# Fitting a minibinder to a pentapeptide repeat protein

A lone phenylalanine sits among the charged and small residues on one face of our target, a pentapeptide repeat-containing protein from the Terrabacteria group. It is the only aromatic side chain in the site, which spans neighboring strands and loops.

The target sequence: MPEPAEDETNLEAGETYDTETFAGPVTGNAGTASFLDCHFDGADLSGLRADRARFSHCHFTDVRASELRLVDASLLDSELVDCRLGAVDASGAELRRLRWTGGKVDFANFRTASMREVTFTGVEFGELDLLTARLKKVTFAGCRIGRLALSGVELHDVDLSDAELLVVDGVGSLAGVTLSRDQVQLLAAAFAEHLGITVAD

The starting binder, a helical design of 84 residues: MLSEEEKEALYKAVLEEINKLAKNYTIITEDAKKLKAEGKTEEAEELLLFFFGIMMSNRFPKYAGDPALQKAVKEAVKEFLKEN

This is the structural model for those sequences.
């Protein structure tokens, strides 16, 4: 690679990007845009608005963003590796056949989102909001989640057993999850509270 | 309508929570500090308000949607950014 791909890129709404590589700052409004076979290599997506954008067979490696808007977007057959994301608004998003490996997200809003065949491996979430989301065949392996919000979530074949969960809100919505024995023990007080059980000292 | 004492207590609680969260949620706060160092303090405040506005609604559900909370968060973000 003779020159670093640090040039700023301005995206446009509704456009189709096919087999392109983006690095450096990526700006603009990519609402309803389509990305096919694209790579975001070391790109800075801070402030990018990609509502209803479609990403298919895309790869995000070493991507950073202070804030990123993906409301109602879709990520299909795609991969994220070692990304550093401050606040991600992915409410209503569709994630299908997605691998997300490493990196950190301070806050991820997946309210009303749909996830199917998604694997998070070694990702640190400061807060992960799944309020009223629907998850099927989802695994969190080696992840750390500071606060997990689950009220109203629908879970089918969701494996959290290899994640570190610090705070869990909405434990009444855990039907369909796999937890480890240690996790069940750590959540016992929350289960009791949800059931209206008084826990004596 | 919150009394002045209640507004002050809310502000202090919000500021305490923001300081606690900032220790563990470093990406957005480091980016805000960078913007401030570049002289873009209003942009830094907007970034933190976006992040902490959401977080504080979840932490103080009694006040969710109350303008008093939004005001407390705005003032606490300004104080946080001034000290950091």
């Amino acid at each position: 690679m003779p020159e670093p791909a640090e040039d700023e890129t301005n995206l446009e709404a509704g456009e189709t990007y096919d087999t392109e590589t983006f690095a450096g700052p990526v700006t603009g409004n990519a609402g309803t845009a389509s990305f096919l076979d694209c790579h975001f290599d070391g790109a800075d997506l801070s402030g990018l608005r990609a509502d209803r954008a479609r990403f298919s067979h895309c790869h995000f490696t070493d991507v950073r963003a202070s804030e990123l808007r993906l409301v109602d977007a879709s990520l299909l057959d795609s991969e994220l590796v070692d990304c550093r994301l401050g606040a991600v608004d992915a409410s209503g998003a569709e994630l299908r056949r997605l691998r997300w490996t490493g990196g950190k997200v301070d806050f991820a809003n997946f309210r009303t989102a749909s996830m199917r065949e998604v694997t998070f491996t070694g990702v640190e979430f400061g807060e992960l909001d799944l309020l009223t989301a629907r998850l099927k065949k989802v695994t969190f392996a080696g992840c750390r989640i500071g606060r997990l919000a689950l009220s109203g979530v629908e879970l089918h074949d969701v494996d959290l057993s290899d994640a570190e969960l610090l705070v869990v809100d909405g434990v009444g919505s855990l039907a369909g999850v796999t937890l480890s024995r240690d996790q069940v023990q750590l959540l016992a007080a929350a289960f009791a509270e949800h059931l209206g059980i008084t826990v004596a000292d | 309508m919150l009394s002045e004492e209640e507004k002050e207590a809310l502000y202090k609680a919000v500021l305490e929570e923001i300081n606690k969260l900032a220790k563990n949620y470093t990406i957005i706060t480091e980016d805000a500090k960078k913007l401030k160092a570049e002289g873009k303090t209003e942009e830094a405040e907007e970034l933190l308000l976006f992040f902490f506005g959401i977080m504080m609604s979840n932490r103080f559900p009694k006040y969710a949607g109350d303008p008093a909370l939004q005001k407390a968060v705005k003032e606490a973000v300004k104080e946080f950014l001034k000290e950091n």

The binder meets the target mainly through its second and third helices, with the third covering that phenylalanine, F107. Each mutant is built on the current lead, the best design so far, and compared with it. All structures are models, and every gain, loss or tie in binding is computed rather than measured.

## 1. What does E30D do at the edge of the interface?

The binder's E30, on helix 2, only grazes target R84. Shortening it to aspartate is predicted to be tolerated, and the lead is unchanged. D30 makes no lasting contact with the target, which suggests that the brush with R84 contributes little.

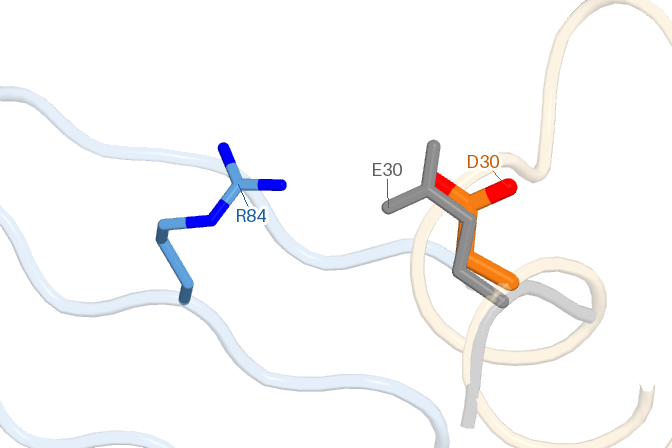
E30D near target R84, with the old side chain in gray, the new one in orange and target residues in blue. In every panel, a dashed line is a polar contact in that particular model; some don't hold up in repeat predictions, and the text doesn't count them.

## 2. How does I54M change the fit around F107?

I54, on binder helix 3, rests against target F107. Methionine here is predicted to stabilize the complex, and this mutant becomes the current lead. M54 keeps F107 and also reaches target D89, as does the binder's F50. A longer, unbranched side chain probably follows this surface more closely.

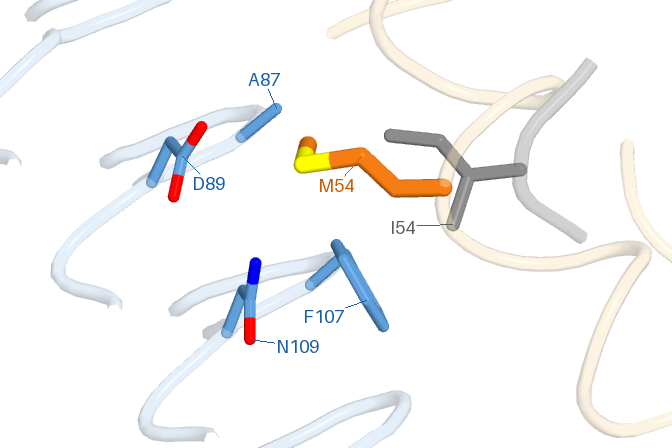
I54M with target A87, D89, F107 and N109.

## 3. What happens next door with M55R?

The binder's M55 lies against target F107 and E127. The arginine mutant scores below the current lead. R55 still touches F107 but loses E127, forming no salt bridge despite their opposite charges. Some contacts appear around binder residues 24 to 26, while L47 and F50 give up others. The position seems better suited to a neutral, greasy side chain.

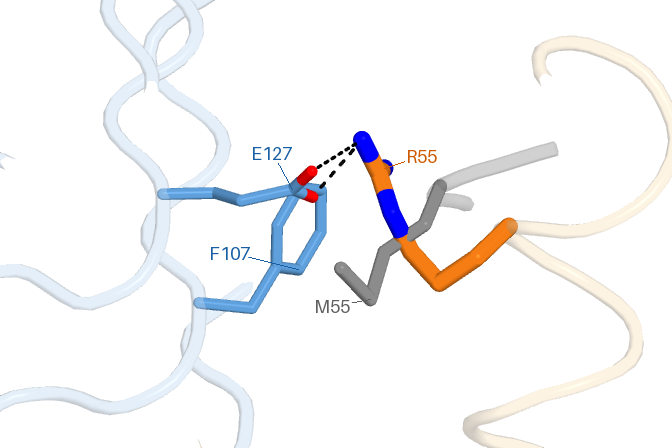
M55R with target F107 and E127.

## 4. How does S57K sit beside R111?

S57, on binder helix 3, hydrogen-bonds to target R111. Lysine is predicted to destabilize the complex. K57 finds no stable partner, and binder F50 slips off target D89. Placing a positive charge near an arginine may be part of the cost.

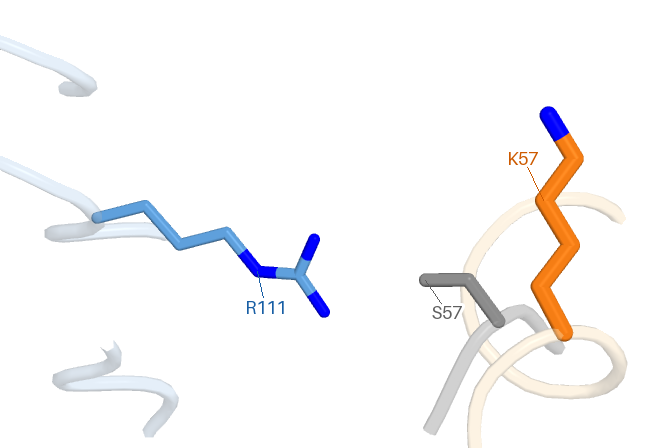
S57K with target R111.

## 5. What does T26I do at the start of helix 2?

In the current lead, binder T26 lightly touches target K104 and D106. The change to isoleucine is predicted to be damaging. I26 retains only a faint contact with D106. So small a shift explains little, though threonine's hydroxyl may suit these charged surroundings and the start of a helix.

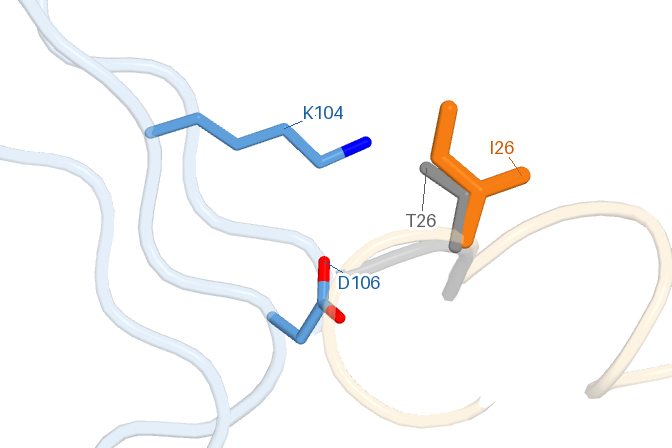
T26I with target K104 and D106.

## 6. What comes of combining N24E, D31V, S57D and R59S?

Binder N24 skims target K104 and D106, while D31 forms a salt bridge with R64 and a hydrogen bond with S66. On helix 3, S57 bonds to R111, and R59 pairs with E127 while lying against the like-charged R147.

Together, the four mutations score below the current lead. The binder shifts position: E24 gains a salt bridge with target R147, and Y25 trades D106 and G126 for F107, E127 and R147. V31 only brushes D106, and D57 and S59 lose touch with the target. One new salt bridge may not repay the loss of two, but no single mutation can be blamed.

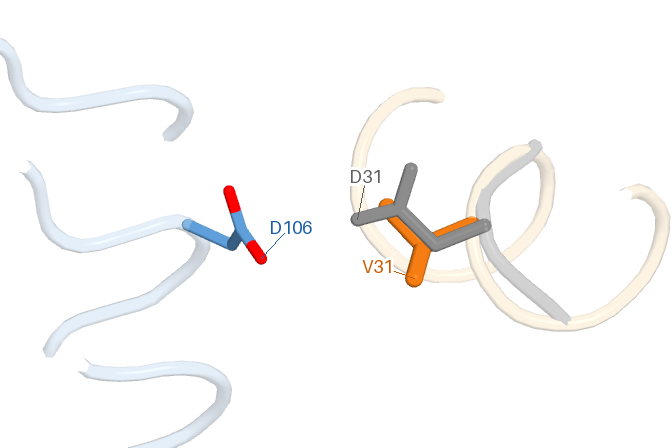
D31V with target D106, the old binder laid onto the new pose.

## 7. How does the binder respond to I27P, L47A, F51V and M54I?

Binder I27 nestles among target R84, L85, G86, K104 and D106, and its backbone hydrogen-bonds to D106. L47 covers S66 and E67, F51 covers A87, D106 and F107, and M54 covers D89 and F107.

This mutant is predicted to be severely damaging, and the model can no longer place the binder reliably. Proline cannot donate a backbone hydrogen bond, alanine and valine remove hydrophobic bulk, and M54I undoes an earlier gain. All could contribute, in unknown shares.

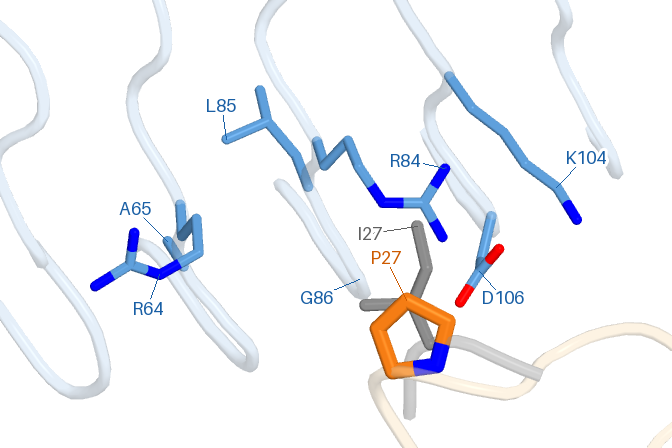
I27P with nearby target residues, including R84, L85, G86, K104 and D106.

## 8. What does D31H alone do?

Binder D31 holds target R64 through a salt bridge and S66 through a hydrogen bond. With histidine, the design scores below the current lead. H31 still leans on S66 but makes neither polar interaction, so the carboxylate is probably what this spot needs.

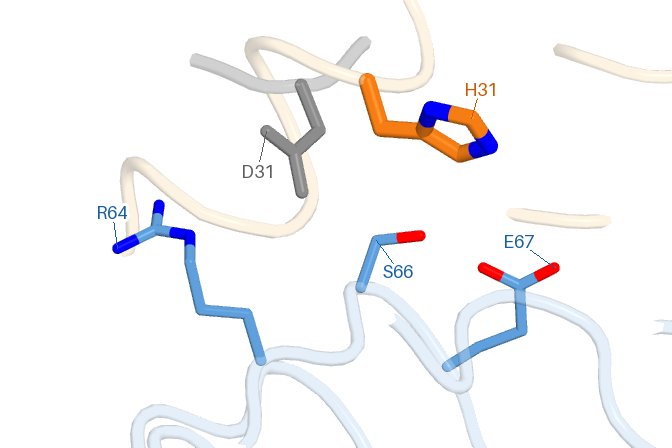
D31H with target R64, S66 and E67.

## 9. Does T41E matter?

T41 sits on binder helix 3, out of contact with the target. Glutamate leaves predicted binding about the same, and the lead stays as it is. E41 makes no contact either, which likely explains the indifference.

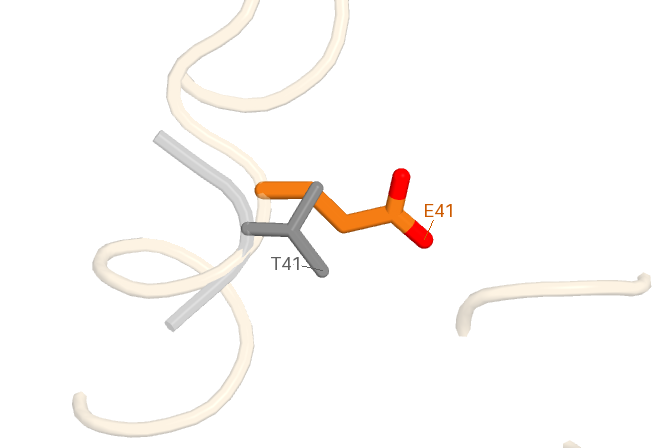
T41E, with no target residue close enough to draw.

## 10. What follows from I28S?

The side chain of binder I28 lies against target S66 and G86, and its backbone bonds to D106. Serine is predicted to be advantageous, giving a new current lead. S28 hydrogen-bonds to the backbone of S66. Its own backbone bond to D106 disappears, but binder T26 makes one, and F51 now reaches G86. A small hydroxyl side chain seems to match this exposed target backbone better than a bulky hydrocarbon does.

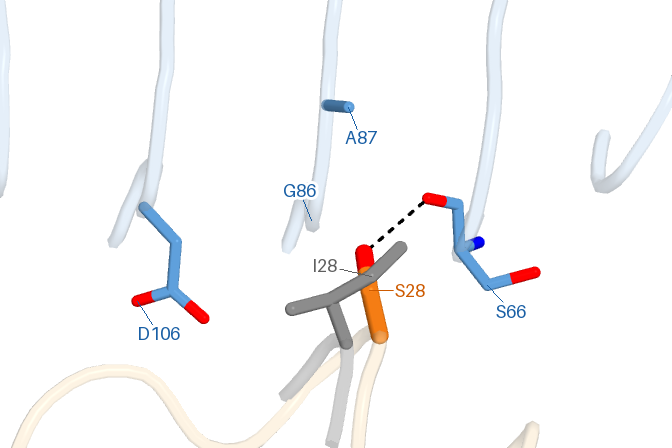
I28S with target S66, G86, A87 and D106.

## 11. What do M1S, E30D, K33L and S57P do together?

Binder M1, E30 and K33 have no persistent target contacts, and S57 now only just reaches R111. The combination is predicted to stabilize the complex, and all four mutations pass into the current lead. S1, D30 and L33 remain out of contact, and P57 touches R111 just as lightly, so the contacts don't explain the gain. E30D was neutral by itself in an earlier lead, and the other three are never tested alone.

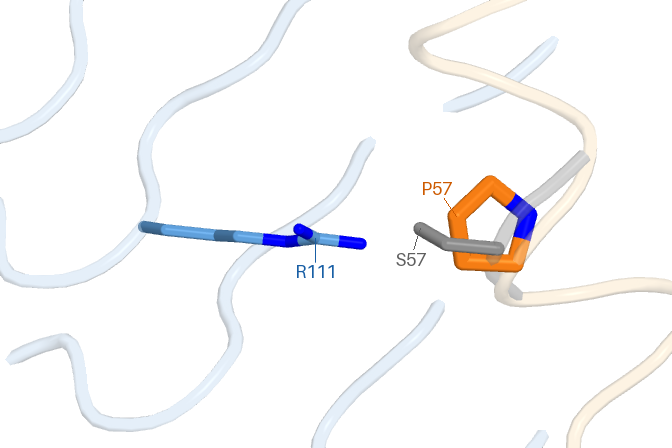
S57P with target R111.

## 12. How does F50W fit across the strands?

The binder's F50 spreads over target E67, R69, A87 and D89. Tryptophan is predicted to destabilize the complex. W50 touches the same four residues, but neighboring F51 loses target F107. The larger ring may push its neighbor out of place while reaching nothing new.

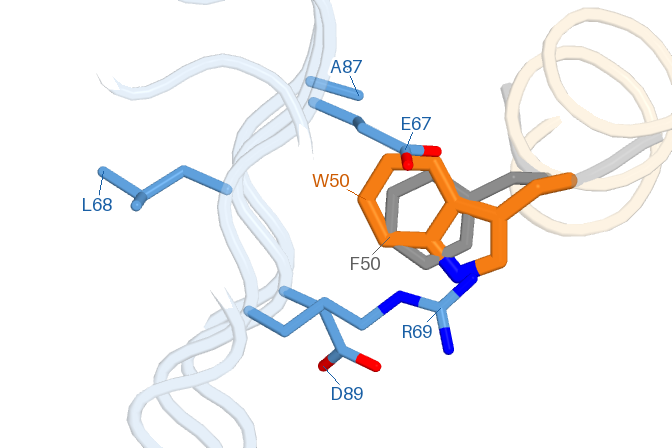
F50W with target E67, L68, R69, A87 and D89.

## 13. And what about F50L?

This mutation trades the same four-residue-spanning ring for a smaller, aliphatic side chain. It scores below the current lead. L50 reaches only target E67, and binder D31 loses its hydrogen bond to S66. With leucine apparently too small and tryptophan too large, phenylalanine looks like the best fit of the three.

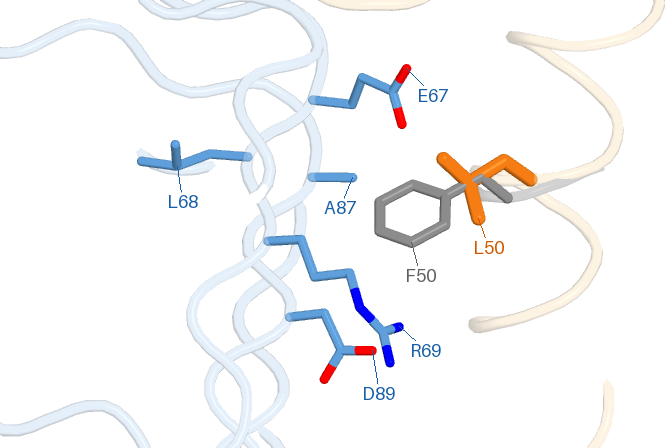
F50L with target E67, L68, R69, A87 and D89.

## 14. What does an extra methyl group do in S28T?

Binder S28 hydrogen-bonds to the backbone of target S66. Threonine is predicted to be tolerated, with no clear gain, so serine stays. T28 bonds to the backbones of both S66 and A87, while binder L47 loses S66 and F51 loses G86. The added bond and lost packing may roughly cancel.

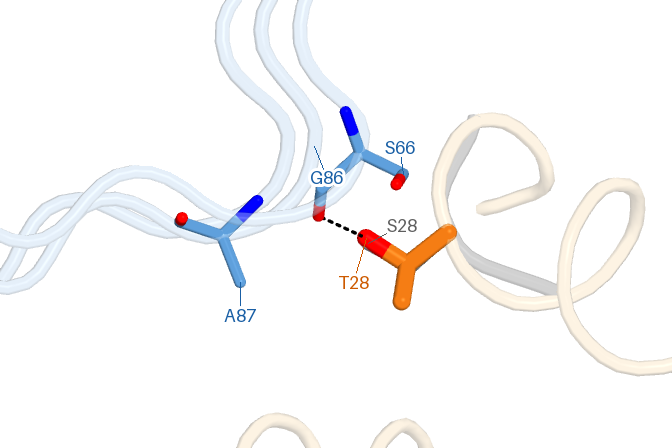
S28T with target S66, G86 and A87.

## 15. What does an extra hydroxyl do in F51Y?

Binder F51 sits against target G86, A87, D106 and F107. Tyrosine is predicted to be damaging. Y51 keeps three of these partners but loses G86, and it gains no hydrogen bond to the target. Its hydroxyl may be an unpaired polar group in a snug space.

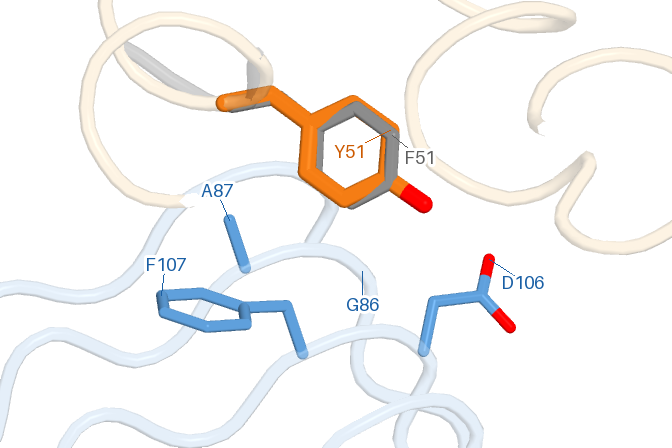
F51Y with target G86, A87, D106 and F107.

## What does this target want?

The best design is mutant 11, which carries M1S, I28S, E30D, K33L, I54M and S57P. It scores far above the starting binder, with a confidently predicted interface.

Its sequence: SLSEEEKEALYKAVLEEINKLAKNYTISTDDALKLKAEGKTEEAEELLLFFFGMMMPNRFPKYAGDPALQKAVKEAVKEFLKEN

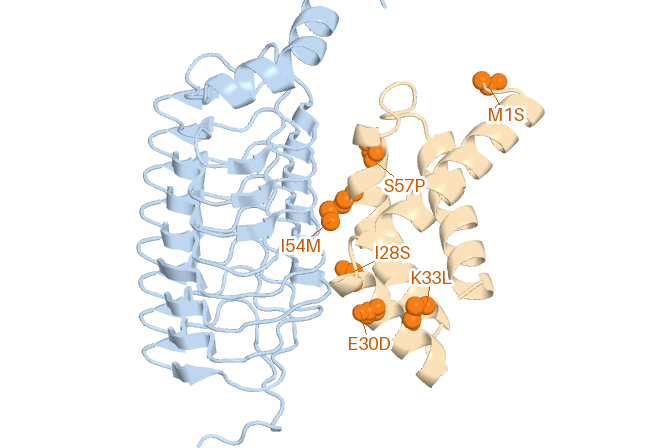
The final complex, with the target in pale blue, the binder in pale orange and side chains that differ from the start as orange spheres.

The predictions favor a hydrophobic face on binder helix 3, covering the target strands around A87 and F107. Phenylalanine suits positions 50 and 51, and flexible methionine suits 54 and 55. Nearby, binder N58 hydrogen-bonds to target R111, E127, D129 and R147, and R59 pairs with E127, although neither is tested alone.

On helix 2, the models favor threonine at 26, a small hydroxyl side chain at 28 for the backbone of target S66, and aspartate at 31 for R64 and S66. Binder I27 fills the space between the loops bearing target R84 and K104, and Y25 bonds to the backbone of G126, but their individual worth is not isolated. Positions 30 and 41 appear forgiving.

The predictions argue against resizing F50, adding a hydroxyl to F51, using isoleucine at 26 or 28, removing the carboxylate at 31, or placing a positive charge at 55 or 57. Above all, they warn against disrupting I27 and the hydrophobic face of helix 3 together.